# Fitting a minibinder to HxsD

How can a small protein grip a helical surface where leucines, valine and alanines lie among charged arginines and glutamates? Greasy side chains favor burial, while charges need water or a partner. That was the problem posed by this site on HxsD, a His-Xaa-Ser system protein from Pseudomonas.

The target sequence was: MNWPVIMHVCEAAYPLGVVQRAAYSLADTLAIEVSVETGQVKLSIFPSQDQLTLPSARVRPLVMHHLNDFALRNHINRETAGLREVLARAALTGCGLPQ

The starting minibinder was: SFLEELARSPQARPFAAAGPDFLDPRDEADLLIEVGRELGLTKRQLVERAPRFFALQLYLLQAAGASFSPEQRRRFARVSDRAIAEVARRYPD

Predicted structure:
């Protein structure tokens, strides 16, 4: 098997926080070492367990899927931060609530 | 109403379009902790009041046009429970 699997992603599209969350989400399957290079995030990917059933050729698609999911979540979080803060404040003070 | 006004805000559209599947209990806990600290709440107050936030969030998503399958409603409940547990673990007494 060809381990580690090395991936480089653009930091502008996949900020470090996105990459770290994606790596964490895969921790049961893959051990992912994350480092930052100029403009890029490098992922060094190892199996998390002695007998991984996932072929190494399937690793890149799996990791990309998780990266894209967390990139979308990051975008939504940034776009809604003000609204969610207003809602949390209303809920925690009771001001303006119908119930 | 307050919720209907928030549902019409520019920020509600991407929230509703994403739906409940994109909610992460750690992000929800981070927000609750941040606001709880700003408001000077005790841990007990924050944990007791946090369910209101999740209930209002669900109403807001529906008011902004989201629809939830039974599975999505169950997932939302699990996100709520996990986020409140995270708050209870992380928020200082």
């Amino acid at each position: 098997m060809n381990w580690p699997v090395i991936m480089h992603v653009c930091e502008a599209a996949y900020p470090l926080g996105v990459v770290q969350r994606a790596a964490y989400s895969l921790a049961d399957t893959l051990a992912i070492e994350v480092s930052v290079e100029t403009g890029q995030v490098k992922l060094s990917i190892f199996p998390s367990q002695d007998q991984l059933t996932l072929p190494s050729a399937r690793v890149r698609p799996l990791v990309m899927h998780h990266l894209n999911d967390f990139a979308l979540r990051n975008h939504i979080n940034r776009e809604t931060a003000g609204l969610r803060e207003v809602l949390a404040r209303a809920a925690l003070t009771g001001c303006g609530l119908p119930q | 109403s307050f919720l209907e006004e928030l549902a019409r805000s520019p920020q509600a559209r991407p929230f509703a379009a994403a739906g409940p599947d994109f909610l992460d209990p750690r992000d929800e806990a981070d927000l609750l902790i941040e606001v709880g600290r700003e408001l000077g709440l005790t841990k007990r107050q924050l944990v007791e009041r946090a369910p209101r936030f999740f209930a209002l969030q669900l109403y807001l998503l529906q008011a902004a046009g989201a629809s939830f399958s039974p599975e999505q409603r169950r997932r939302f409940a699990r996100v709520s429970d996990r986020a409140i547990a995270e708050v209870a673990r992380r928020y200082p007494d």

Every structure, and every verdict on binding, was computed rather than measured. Each candidate was made from the current lead, initially the starting design, and compared with it.

## Candidate 1

The first candidate put leucine in place of Phe15 and alanine in place of Ser80. Phe15, in the binder's second helix, rested on target Thr80 and Arg84; Ser80, in its fifth, had no steady partner on the target.

The pair was predicted to leave the binder about as potent as the current lead, and was dropped. Leucine reached the same target residues, suggesting that this contact did not require an aromatic ring.

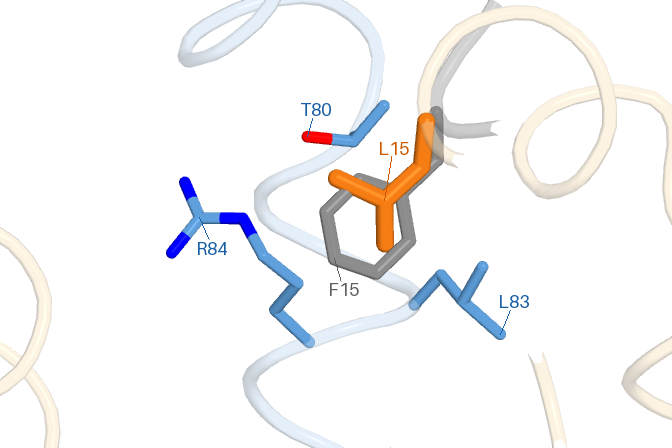
Leucine in place of Phe15, with the old side chain gray, the new one orange, and target Thr80, Leu83 and Arg84 blue. Dashes in these pictures mark polar contacts in a single prediction; the text counts only contacts that most of the models share.

## Candidate 2

Next came threonine in place of Val35, which lay in the third helix against target Ala88, Arg89 and Leu92.

The computed effect on binding was neutral, and valine stayed. Threonine kept those contacts, probably because it has nearly the same branched shape despite its hydroxyl.

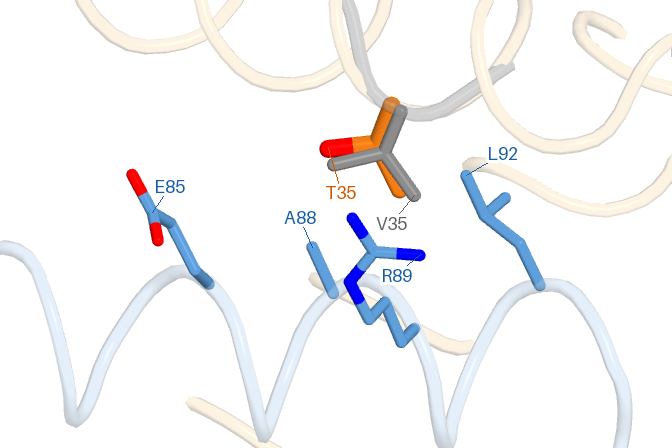
Threonine in place of Val35, beside target Glu85, Ala88, Arg89 and Leu92.

## Candidate 3

The fourth helix received leucine in place of Gln57, which had touched target Leu87.

The modelled hold was neither tighter nor looser, so the current lead stood. Leucine also met Leu87, and trading an amide for hydrocarbon apparently added little there.

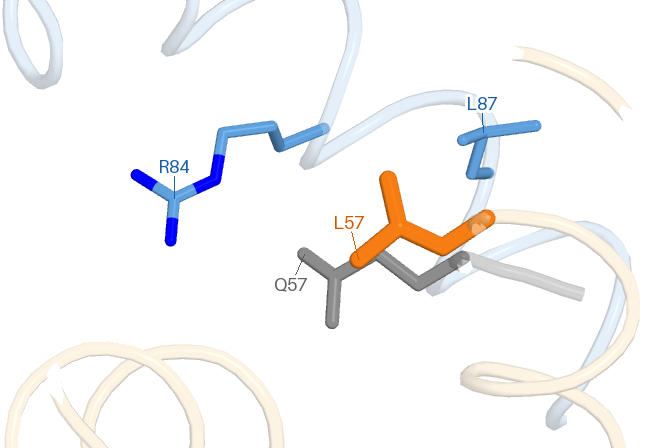
Leucine in place of Gln57, near target Arg84 and Leu87.

## Candidate 4

This candidate combined leucine in place of Pro14 with valine in place of Leu60. Pro14, in the second helix, only grazed target Ile76, Glu79 and Thr80; Leu60, in the fourth, leaned on target Leu83 and Leu87.

In predicted binding, this was an improvement, and it became the current lead. Leu14 settled against target Glu79 and Thr80, while Val60 retained only Leu87. Leucine's longer reach than proline may have helped, but neither substitution was tested alone.

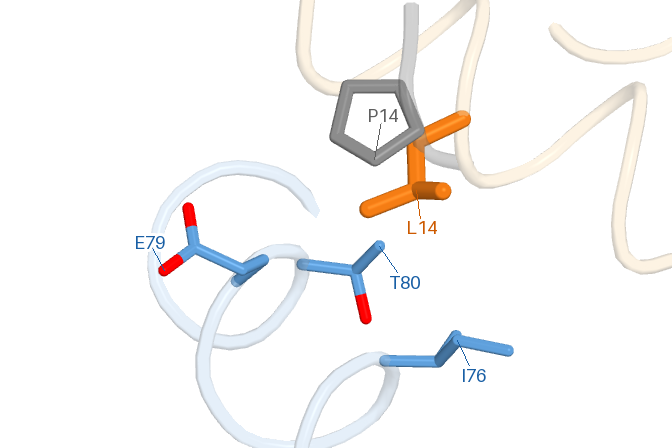
Leucine in place of Pro14, alongside target Ile76, Glu79 and Thr80.

## Candidate 5

Here the binder took leucine in place of Ala18, in the second helix, and glutamate in place of Phe22, in the following loop. Both old residues touched target Ile76.

The substitutions reduced predicted affinity and were discarded. Leu18 kept its contact and Glu22 formed a salt bridge with target Arg73, but hydrogen bonds from binder Asp21 and Asp27 to target Arg73 and Asn77, respectively, disappeared. Those losses may have outweighed the new ion pair, and either substitution could have been responsible.

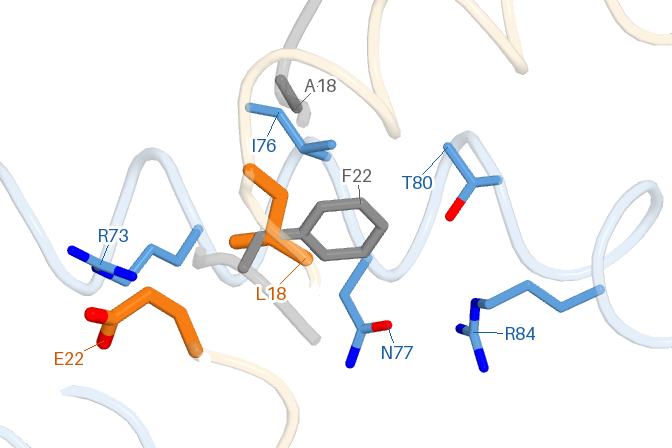
Glutamate in place of Phe22 and leucine in place of Ala18, with target Arg73, Ile76, Asn77, Thr80 and Arg84.

## Candidate 6

The first helix received methionine in place of Phe2 and phenylalanine in place of Leu3. Phe2 lay against target Val86 and Gly96, whereas Leu3 scarcely reached target Leu87 and Pro98.

For this pair, computed binding held level, and the current lead remained. Met2 made no lasting contact, while Phe3 spread across target Leu87, Ala90, Gly96, Leu97 and Pro98. Moving the ring seemingly exchanged one patch of packing for another.

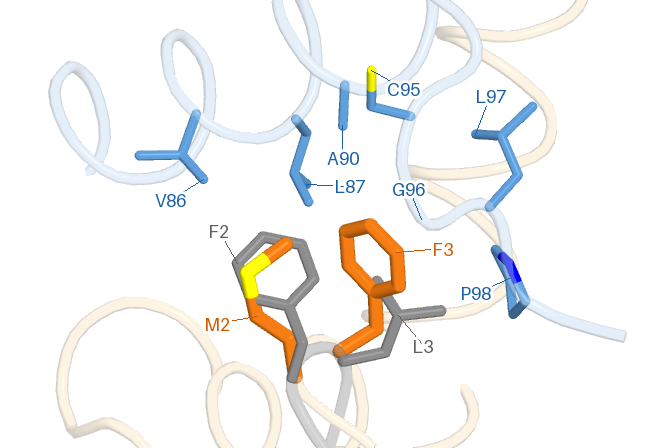
Phenylalanine in place of Leu3 and methionine in place of Phe2, with target Val86, Leu87, Ala90 and Cys95 through Pro98.

## Candidate 7

Serine went in place of Thr42, a loop residue with no persistent target contact.

The binder was expected to be about equally potent, and threonine was retained. Serine likewise stayed clear of the target, which probably explained why losing a methyl group mattered little.

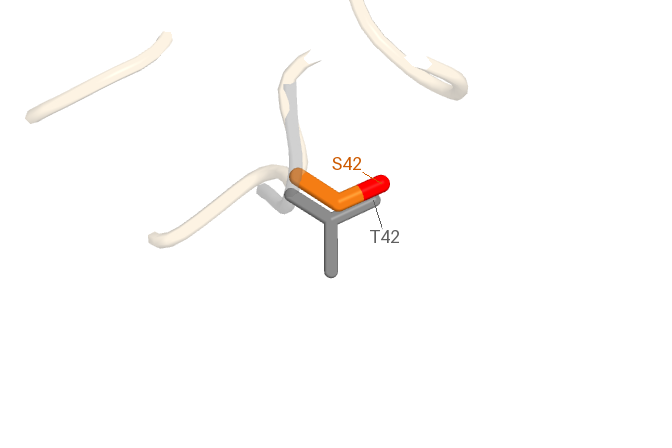
Serine in place of Thr42, with no target residue near enough to draw.

## Candidate 8

This candidate carried tyrosine in place of Phe53, whose ring extended from the fourth helix onto target Leu87 and Ala88.

The predicted effect on binding was favorable, and tyrosine joined the current lead. It preserved those contacts and also reached target Arg84. The hydroxyl may have suited this boundary between greasy and charged surface, although no hydrogen bond from it to the target appeared.

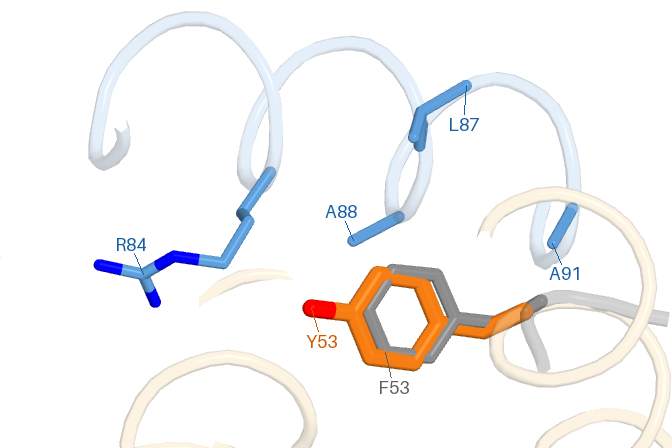
Tyrosine in place of Phe53, beside target Arg84, Leu87, Ala88 and Ala91.

## Candidate 9

Then came glycine in place of Phe22, the loop residue that by now touched target Arg73, Ile76, Asn77 and Thr80.

The modelled hold became tighter, making this the current lead. Glycine itself hardly met the target. Elsewhere, binder Asp24 gained packing against target Arg73, and binder Gln11 reached target Thr80 and hydrogen-bonded to the backbone of target Leu83. Binder Arg75 no longer sat near the like-charged Arg73, though Tyr53 lost its contact with target Arg84. Glycine's flexibility may have let the binder settle more comfortably overall.

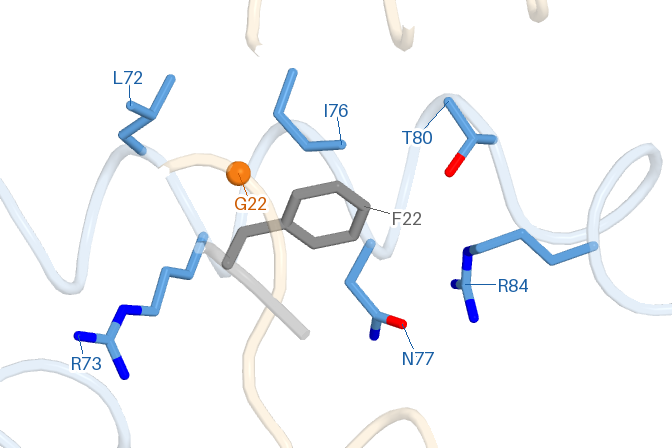
Glycine in place of Phe22, with target Leu72, Arg73, Ile76, Asn77, Thr80 and Arg84.

## Candidate 10

Valine went in place of Leu46, a fourth-helix residue resting on target Leu92.

In computed binding this was neither a gain nor a loss, and leucine stayed. The shorter valine only brushed Leu92; other binder residues around that side chain perhaps covered it sufficiently.

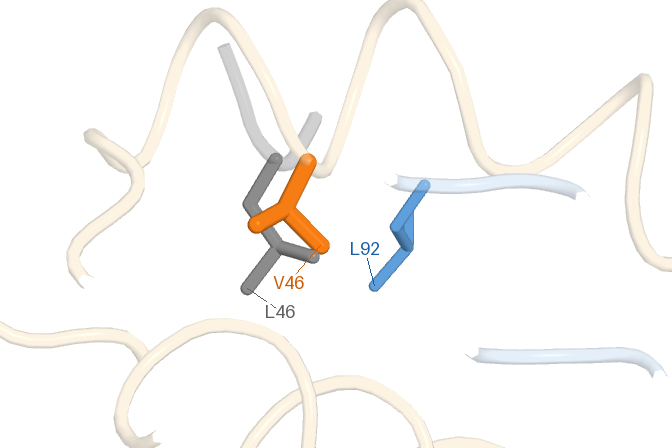
Valine in place of Leu46, near target Leu92.

## Candidate 11

Threonine in place of Val35 returned, now with isoleucine in place of Val79. Val35 still met target Ala88, Arg89 and Leu92, while Val79, in the fifth helix, had no regular target contact.

The substitutions were neutral for predicted affinity and were not kept. Threonine again preserved the packing and Ile79 remained off the interface, consistent with shape mattering more than polarity at position 35.

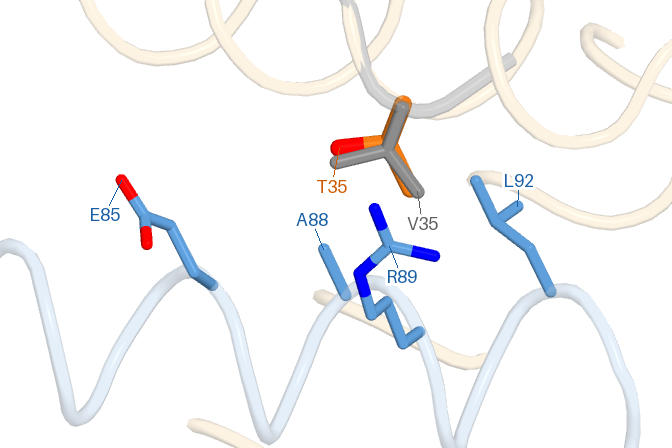
Threonine in place of Val35, among target Glu85, Ala88, Arg89 and Leu92.

## Candidate 12

The third helix took tryptophan in place of Glu28, which had formed a salt bridge with target Arg84.

Here predicted binding worsened greatly, so glutamate stayed. Tryptophan lay against Arg84 but could not balance its charge, and binder Asp24 lost its salt bridge to target Arg73. The new packing was probably poor compensation for these ion pairs.

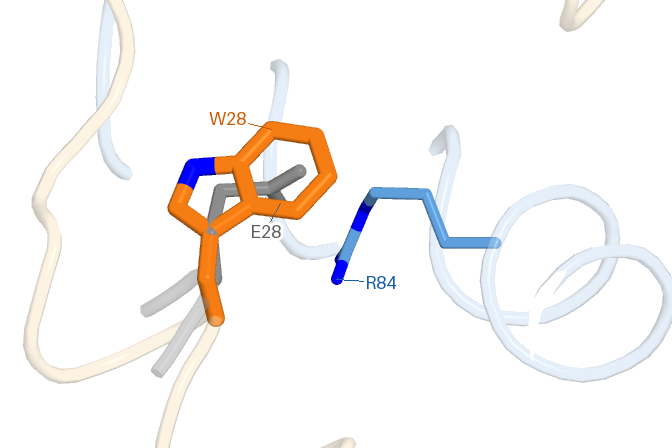
Tryptophan in place of Glu28, beside target Arg84.

## Candidate 13

This candidate paired glycine in place of Ala18 with arginine in place of Tyr53. Alanine had touched target Ile76, and tyrosine target Leu87 and Ala88.

The pair was predicted to render the binder far less potent, and was rejected. Gly18 nearly lost Ile76. Arg53 met target Ala88 and Ala91 and hydrogen-bonded to the backbone of target Arg84, but it gave up Leu87 and brought positive charge near that arginine. Repulsion, lost packing and glycine's tendency to loosen helices could all have contributed; their effects were not separated.

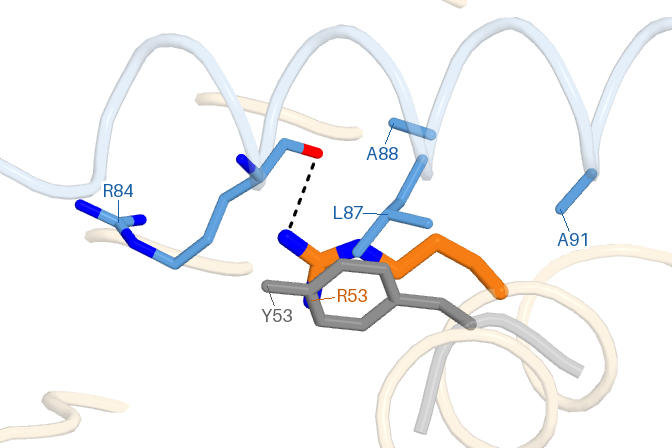
Arginine in place of Tyr53, with target Arg84, Leu87, Ala88 and Ala91.

## Candidate 14

Glutamate went in place of Asp21, a loop residue that skimmed target Asp69, Leu72 and Arg73.

The modelled effect on binding was neutral, leaving the current lead unchanged. Glutamate made the same glancing contacts, so this edge apparently had room for either acid.

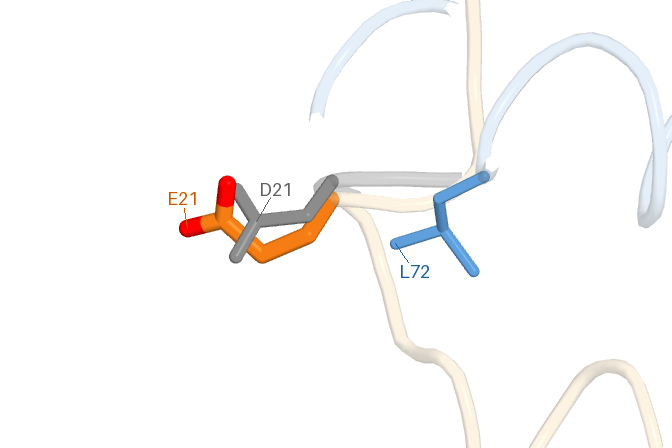
Glutamate in place of Asp21, near target Leu72.

## Candidate 15

The third helix received glutamate in place of Asp27, which formed a salt bridge with target Arg21 and touched target Asn77.

The predicted hold was far looser, and aspartate stayed. Glutamate kept both interactions, so its own contacts did not explain the result. Binder Asp24, however, lost its packing and salt bridge with target Arg73, hinting that the extra methylene disturbed the neighboring loop.

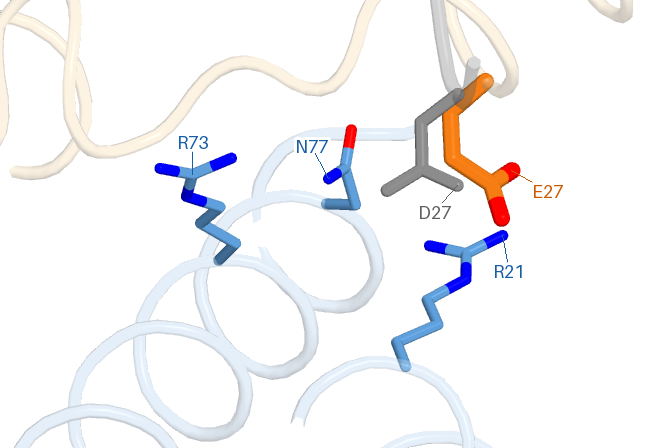
Glutamate in place of Asp27, alongside target Arg21, Arg73 and Asn77.

## Candidate 16

Tryptophan went in place of Arg26, a third-helix residue lying against target Arg21 despite their shared charge.

In computed binding this was a step backward, and arginine was retained. Tryptophan made only faint contact with Arg21. The lost packing may have cost more than removing the repulsion saved.

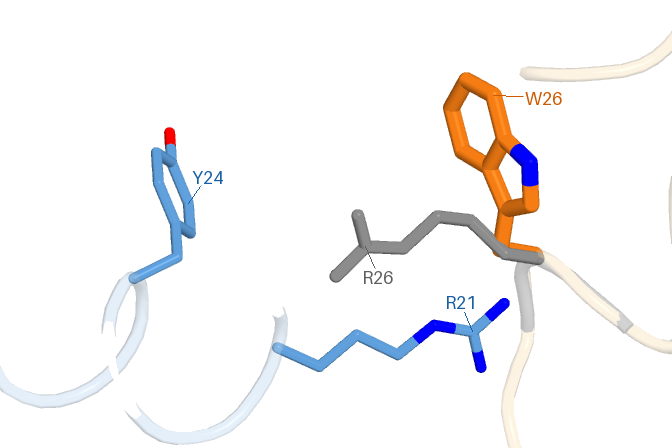
Tryptophan in place of Arg26, near target Arg21 and Tyr24.

## What the target favored

The best design overall was candidate 9: SFLEELARSPQARLFAAAGPDGLDPRDEADLLIEVGRELGLTKRQLVERAPRYFALQLYVLQAAGASFSPEQRRRFARVSDRAIAEVARRYPD

It carried leucine in place of Pro14, glycine in place of Phe22, tyrosine in place of Phe53 and valine in place of Leu60, and was predicted to bind far better than the start.

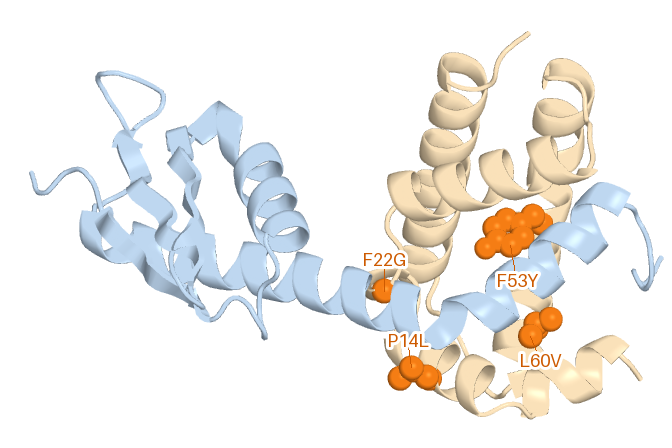
The final complex, with the target pale blue, the binder pale orange and the side chains that differ from the start as orange spheres.

The predictions favored a largely hydrophobic binder face: Phe2, Leu6, Leu31, Val35, Leu39, Leu41 and Leu56 covered the target's nonpolar residues from Leu83 to Leu97. They also favored tyrosine at binder position 53, glycine at 22, and Leu14 with Val60 as a pair. Binder positions 15, 35, 46 and 57 tolerated the uncharged alternatives tried.

The charged part of the site appeared more demanding. The favored arrangement set binder Asp24, Asp27 and Glu28 against target Arg21, Arg73 and Arg84, with the shorter acid at 27. Every large predicted setback included the loss of the salt bridge from binder Asp24 to target Arg73, though its role was never isolated. The predictions argued for preserving that network, and against lengthening binder Asp27, placing tryptophan at 26 or 28, or combining Leu18 with Glu22 or Gly18 with Arg53.